The target is a death-on-curing family protein from Caldicellulosiruptor.

Target sequence: MIMLSIEDVLLIAKKLIERFGGTFGIRNKGLLESSLNNAFQTFDGEELYKTDVEKIAVISYSIIRNHPMIDGNKRLGISVLLILCKLNNIILEYTREEAVDLAVRIAEGSIDIEDVVEWIKKHEKK

Starting nanobody binder, numbered sequentially along its chain: EVQLLESGGGEVQPGGSLRLSCAASGFTFSRYIMSWYRQAPGKQREWVSEIVPRGRAEYAESVKGRFTISRDNAKNTLYLQMSSLRAEDTAVYYCAKTFSFGFMKEAFHWGQGTLVTVKP

All structures and binding outcomes here are computer predictions, not measurements.

The first design changes the binder's phenylalanine 101 to tyrosine, in CDR3, where the ring rests against the target's Ser79, Leu82 and Ile83. What does this edit do to affinity? It leaves predicted affinity about the same, so the starting binder remains the parent sequence, the one on which the next edit is made. Tyr101 trades the target's Leu82 for Leu16, while the binder's Met104 loses its own contact with Leu16. The added hydroxyl seems to be tolerated without bringing a net benefit.

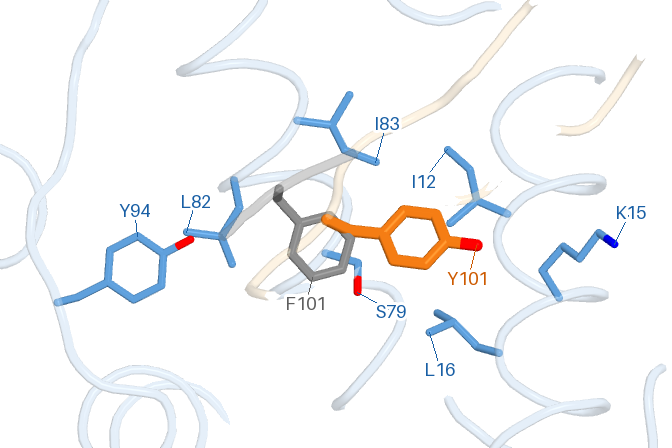
Phenylalanine 101 to tyrosine, with the old side chain gray, the new one orange and target residues, including Leu16, Ser79, Leu82 and Ile83, blue. Each close-up shows one of several predicted models, with close polar atoms joined by dashes; some don't hold up in repeat predictions, and the text doesn't count them.

In CDR1, the binder's Tyr32 lies against the target's Asp8 and forms a hydrogen bond with it. Does changing tyrosine 32 to leucine strengthen the binder's hold? No, predicted binding gets weaker, and the edit is dropped. Leu32 only grazes the target's Asp8 and Leu87, and the binder's Phe99 loses touch with target Leu4. Leucine has neither a hydroxyl to offer the carboxylate nor a broad ring to lay against it, which probably accounts for the loss.

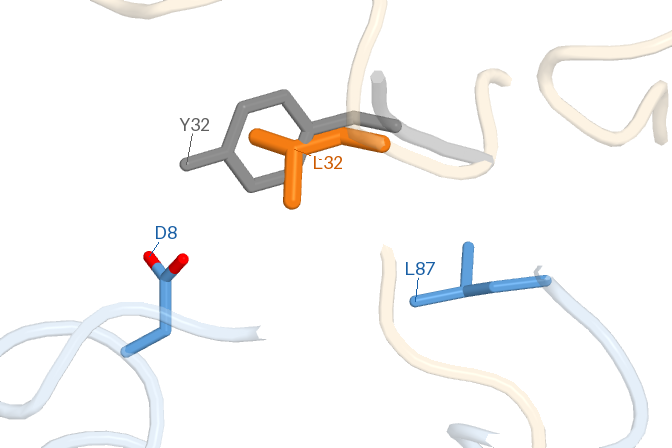
Tyrosine 32 to leucine, beside the target's Asp8 and Leu87.

The next design pairs two CDR3 edits, phenylalanine 99 to lysine and glutamate 106 to glutamine. Phe99 sits among the target's Leu4, Asp8, Ile12 and Ile83, while Glu106 just brushes its Lys15 and Arg19. Does the binder now bind more or less avidly? Far less avidly, the prediction suggests, and neither edit is kept. The variant cannot be placed reliably on the target, so its contacts are unknown. A charge in a largely hydrophobic patch is a plausible cause, but the effects of the two edits cannot be separated.

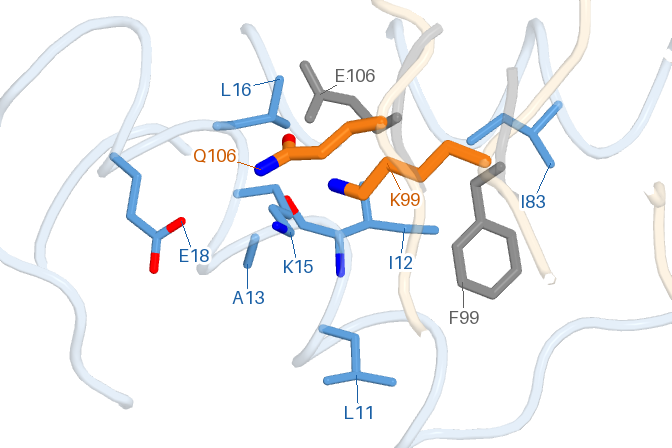
Phenylalanine 99 to lysine and glutamate 106 to glutamine, overlaid on the parent's pose near the target's Ile12, Lys15 and Ile83.

Also in CDR3, the binder's Met104 touches the target's Leu16, Arg19 and Phe20. What happens to binding on changing methionine 104 to phenylalanine? It is predicted to go up, and this design becomes the parent sequence. Phe104 settles against the target's Lys15 and Leu16. A rigid ring may suit this helical surface better than a flexible chain does. The gain comes even though the target's Tyr94 loses both a hydrogen bond with the backbone of binder Gly102 and its packing against binder Phe103.

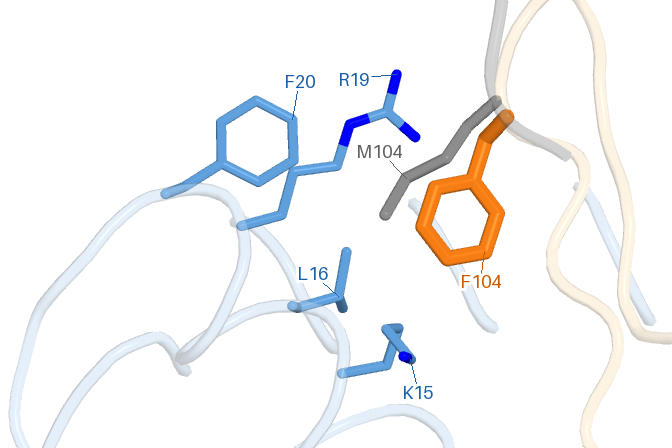
Methionine 104 to phenylalanine, with the target's Lys15, Leu16, Arg19 and Phe20.

Another design combines arginine 31 to asparagine in CDR1 with glycine 102 to histidine in CDR3. Arg31 forms a hydrogen bond to the backbone of the target's Met3, and Gly102 now hardly reaches target Tyr94. What does the pair do to affinity? It raises predicted affinity, and both edits join the parent sequence. Asn31 rests on the target's Ile2. His102 lies against Tyr94 and restores the backbone hydrogen bond, while the binder's Phe103 regains its contact there too. The renewed grip on that tyrosine may explain the gain, though neither edit is tested alone.

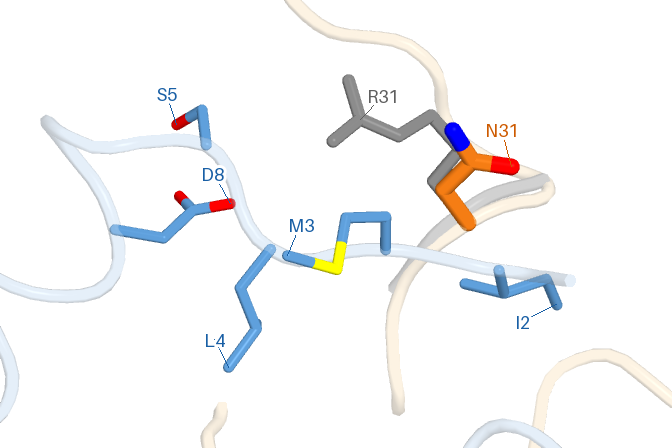
Arginine 31 to asparagine, near the target's Ile2, Met3 and Leu4.

The target's Asp8 receives a hydrogen bond from binder Tyr32 and only a glancing contact from Lys97 in CDR3. Does changing tyrosine 32 to phenylalanine, together with lysine 97 to arginine, tighten the hold? No, modelled binding gets much weaker, and the parent sequence stands. Phe32 still leans on Asp8 but cannot form the hydrogen bond, while Arg97 makes a salt bridge to that aspartate. Taken with the earlier leucine edit, this suggests that the tyrosine hydroxyl matters, although the bulkier arginine could also be costly.

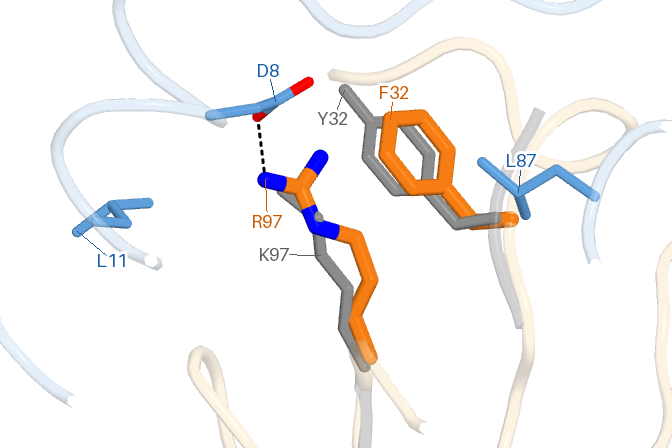
Tyrosine 32 to phenylalanine and lysine 97 to arginine, around the target's Asp8, Leu11 and Leu87.

In the current parent sequence, Glu106 lies along the target's Lys15 and forms a salt bridge with its Arg19. After changing glutamate 106 to asparagine, is binding more or less avid? Less avid, by prediction, so glutamate stays. Asn106 scarcely reaches either basic residue, although the binder's Phe104 picks up a contact with Arg19. The likely cost is the removal of a negative charge facing two positive ones.

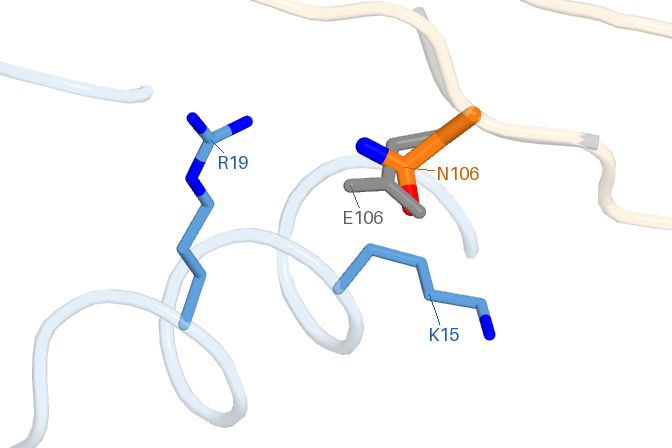
Glutamate 106 to asparagine, opposite the target's Lys15 and Arg19.

Next door in CDR3, the binder's Lys105 sits close to another positive charge, the target's Lys86. What happens to binding in the lysine 105 to proline design? Computed binding falls sharply, and the edit is discarded. Pro105 makes only a faint contact with target Arg19. The binder's Ser100 gains a backbone hydrogen bond to Lys86 and its Phe104 meets Arg19, so the contacts do not explain the fall. Lysine may support a loop shape that its replacement cannot maintain.

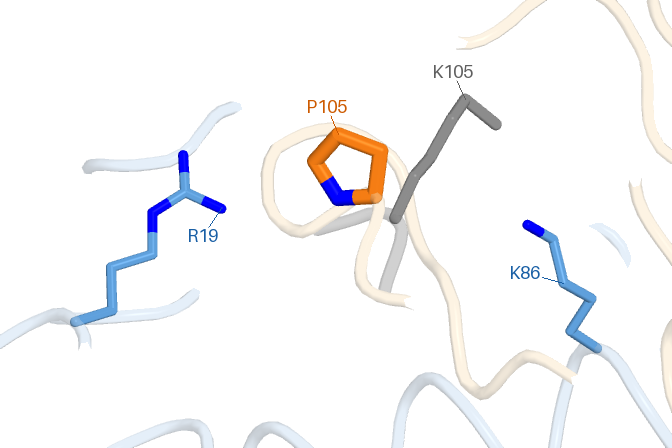
Lysine 105 to proline, with the target's Arg19 and Lys86.

The binder's Phe99 still nestles among the target's Leu4, Asp8, Ile12 and Ile83. What does the single edit phenylalanine 99 to arginine do to affinity? It greatly reduces predicted affinity, and the parent sequence is unchanged. No trustworthy bound arrangement emerges. Although Asp8 offers a possible charge partner, the other neighbours are hydrophobic and probably accommodate a charged group poorly, in keeping with the earlier design that put lysine here.

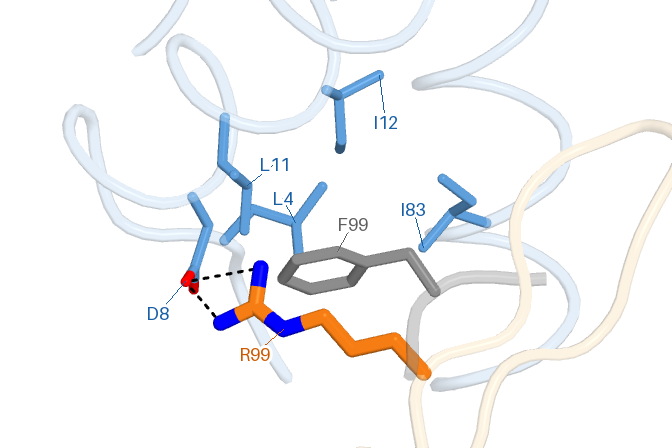
Phenylalanine 99 to arginine, among the target's Leu4, Asp8, Leu11, Ile12 and Ile83.

Changing phenylalanine 101 to tryptophan enlarges the binder ring that meets the target's Ser79, Leu82 and Ile83. Does that strengthen binding? No, binding is expected to weaken, so phenylalanine is retained. Trp101 keeps those neighbours, reaches the target's Ile12 and Leu16, and forms a hydrogen bond to Ser79. However, binder Phe103 loses target Tyr94, and binder Phe108 loses Ile12. The larger ring seems to win its contacts at the expense of other parts of the loop.

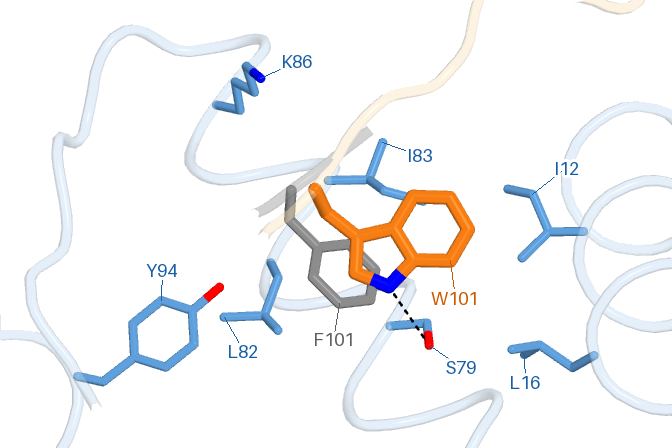
Phenylalanine 101 to tryptophan, with target residues including Ile12, Leu16, Ser79 and Tyr94.

Changing glutamate 106 to aspartate keeps the charge but shortens the binder side chain that touches target Lys15 and pairs with target Arg19. Does the binder hold on more or less avidly? More avidly, according to the prediction, and the edit enters the parent sequence. Asp106 still touches Lys15 and now makes its salt bridge there. The binder's Phe104 gains the target's Arg19 and Phe20. Binder Phe99 exchanges target Leu4 and Asp8 for Lys15, which binder Phe108 lets go. The shorter acid may allow the nearby rings to fit the helix better.

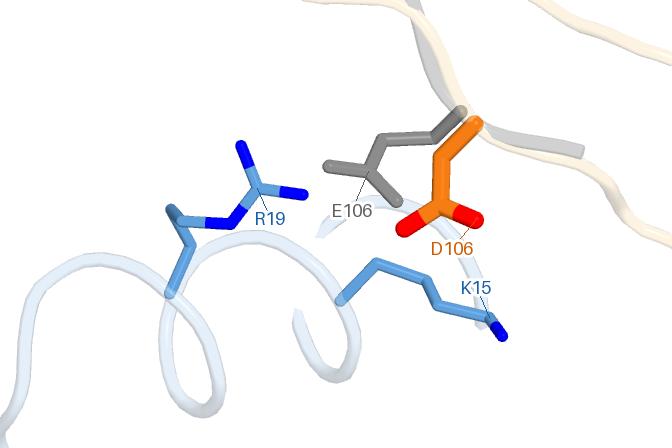
Glutamate 106 to aspartate, beside the target's Lys15 and Arg19.

Near the end of CDR3, the binder's Phe108 now covers the target's Asp8, Leu11 and Ile12. What becomes of binding with phenylalanine 108 to arginine? It drops steeply in the prediction, and the edit is left behind. The binder's placement is too uncertain to read contacts from. As at position 99, a mostly nonpolar surface probably favors an aromatic ring over a charge, even with an aspartate close by.

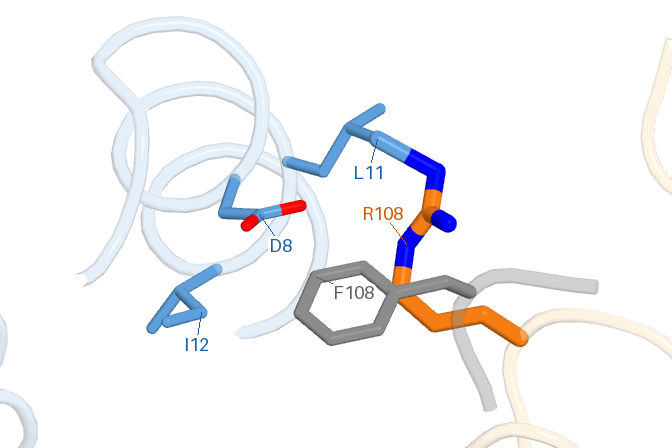
Phenylalanine 108 to arginine, near the target's Asp8, Leu11 and Ile12.

Over in CDR2, the binder's Val52 rests against the target's Lys86. What does valine 52 to threonine do to affinity? It leaves computed affinity roughly where it was, and the parent sequence keeps valine. Thr52 makes the same contact. The two side chains share a small, branched shape, which may matter more here than their difference in polarity.

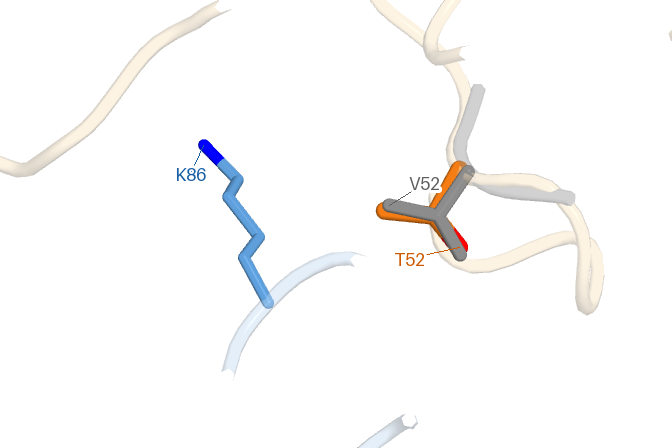
Valine 52 to threonine, next to the target's Lys86.

The binder's Phe99 now contacts the target's Ile12, Lys15 and Ile83. Does changing phenylalanine 99 to tyrosine strengthen the grip? No, predicted binding gets far weaker, and phenylalanine stays. Tyr99 touches the same residues, so the contacts alone give no explanation. One possibility is that the hydroxyl is shielded from water without finding a hydrogen-bond partner, which would fit the poor showing of the other polar replacements here.

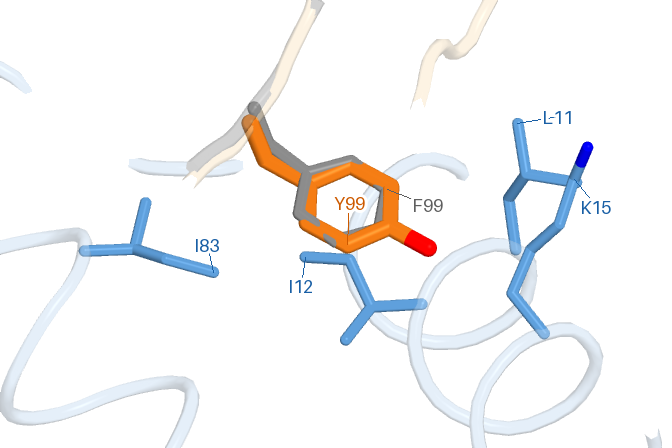
Phenylalanine 99 to tyrosine, among the target's Leu11, Ile12, Lys15 and Ile83.

The binder's Asp106 lies against the target's Lys15 and pairs with its charge. After aspartate 106 to serine, does the binder bind more or less avidly? Less avidly, as modelled, so aspartate is kept. Ser106 only skims the target's Lys15 and Arg19. Among other shifts, binder His102 loses its backbone hydrogen bond to target Tyr94, and binder Phe104 loses target Phe20. As with asparagine, a short polar side chain appears to be no substitute for a negative charge.

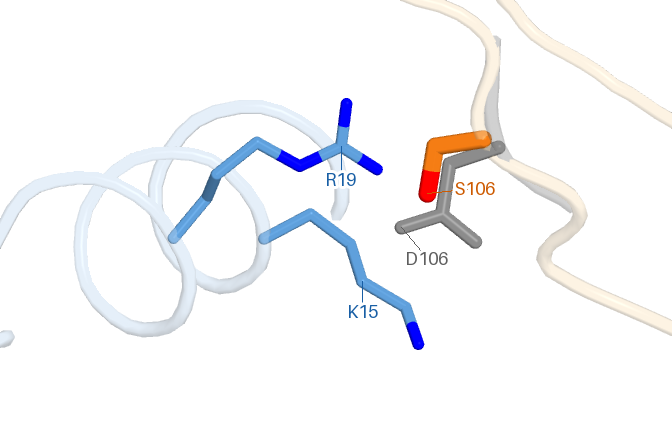
Aspartate 106 to serine, facing the target's Lys15 and Arg19.

Changing lysine 105 to leucine puts a nonpolar side chain where the binder carries a positive charge near the target's Lys86. What happens to binding in this design? It is predicted to go down a long way, and the edit is not adopted. No dependable bound structure is available to show why. Since leucine and proline both fare badly, lysine probably contributes something that its contacts do not reveal.

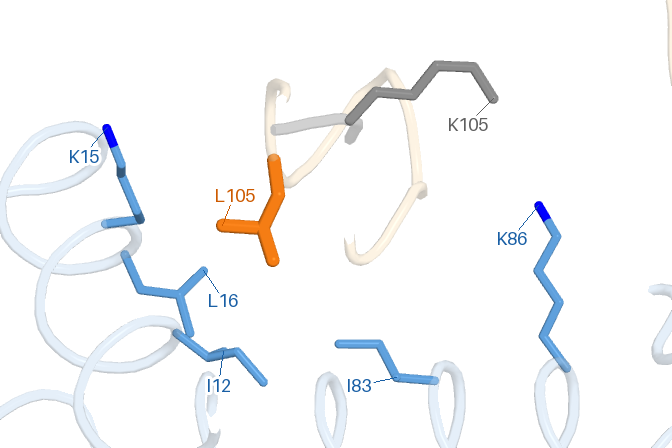
Lysine 105 to leucine, with target residues including Lys15, Leu16, Ile83 and Lys86.

The best design overall carries arginine 31 to asparagine, glycine 102 to histidine, methionine 104 to phenylalanine and glutamate 106 to aspartate. Its interface is modelled with confidence, and its predicted binding is far better than that of the starting binder.

Final sequence: EVQLLESGGGEVQPGGSLRLSCAASGFTFSNYIMSWYRQAPGKQREWVSEIVPRGRAEYAESVKGRFTISRDNAKNTLYLQMSSLRAEDTAVYYCAKTFSFHFFKDAFHWGQGTLVTVKP

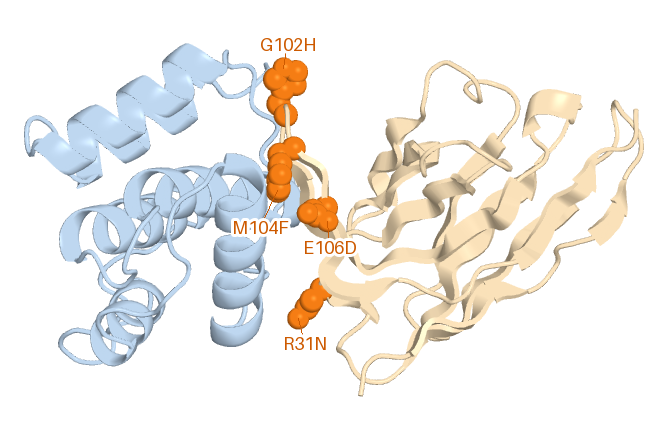
The whole final complex, with the target pale blue, the binder pale orange and the side chains that differ from the start as orange spheres.

Against this target, the predictions favor an aromatic CDR3 spread over the helices. On the binder, that means phenylalanine at 99 and 108 around target Ile12, phenylalanine at 104 against target Leu16, and phenylalanine or tyrosine at 101 by target Ile83. Around this core they favor an acid at binder position 106, preferably aspartate paired with target Lys15, along with binder Tyr32 hydrogen-bonded to target Asp8. The binder's Asn31 and His102 are favored as a pair, touching target Ile2 and Tyr94 respectively, and its position 52 accepts valine or threonine. Binder Glu50 and Ser100 make polar contacts with target Lys86, though neither is tested by an edit.

In the binder, the predictions argue against a charge or even a hydroxyl at 99, arginine at 108, tryptophan at 101, a neutral residue at 106 and the loss of Tyr32. They also favor keeping the binder's Lys105, despite the positive charge it faces on the target.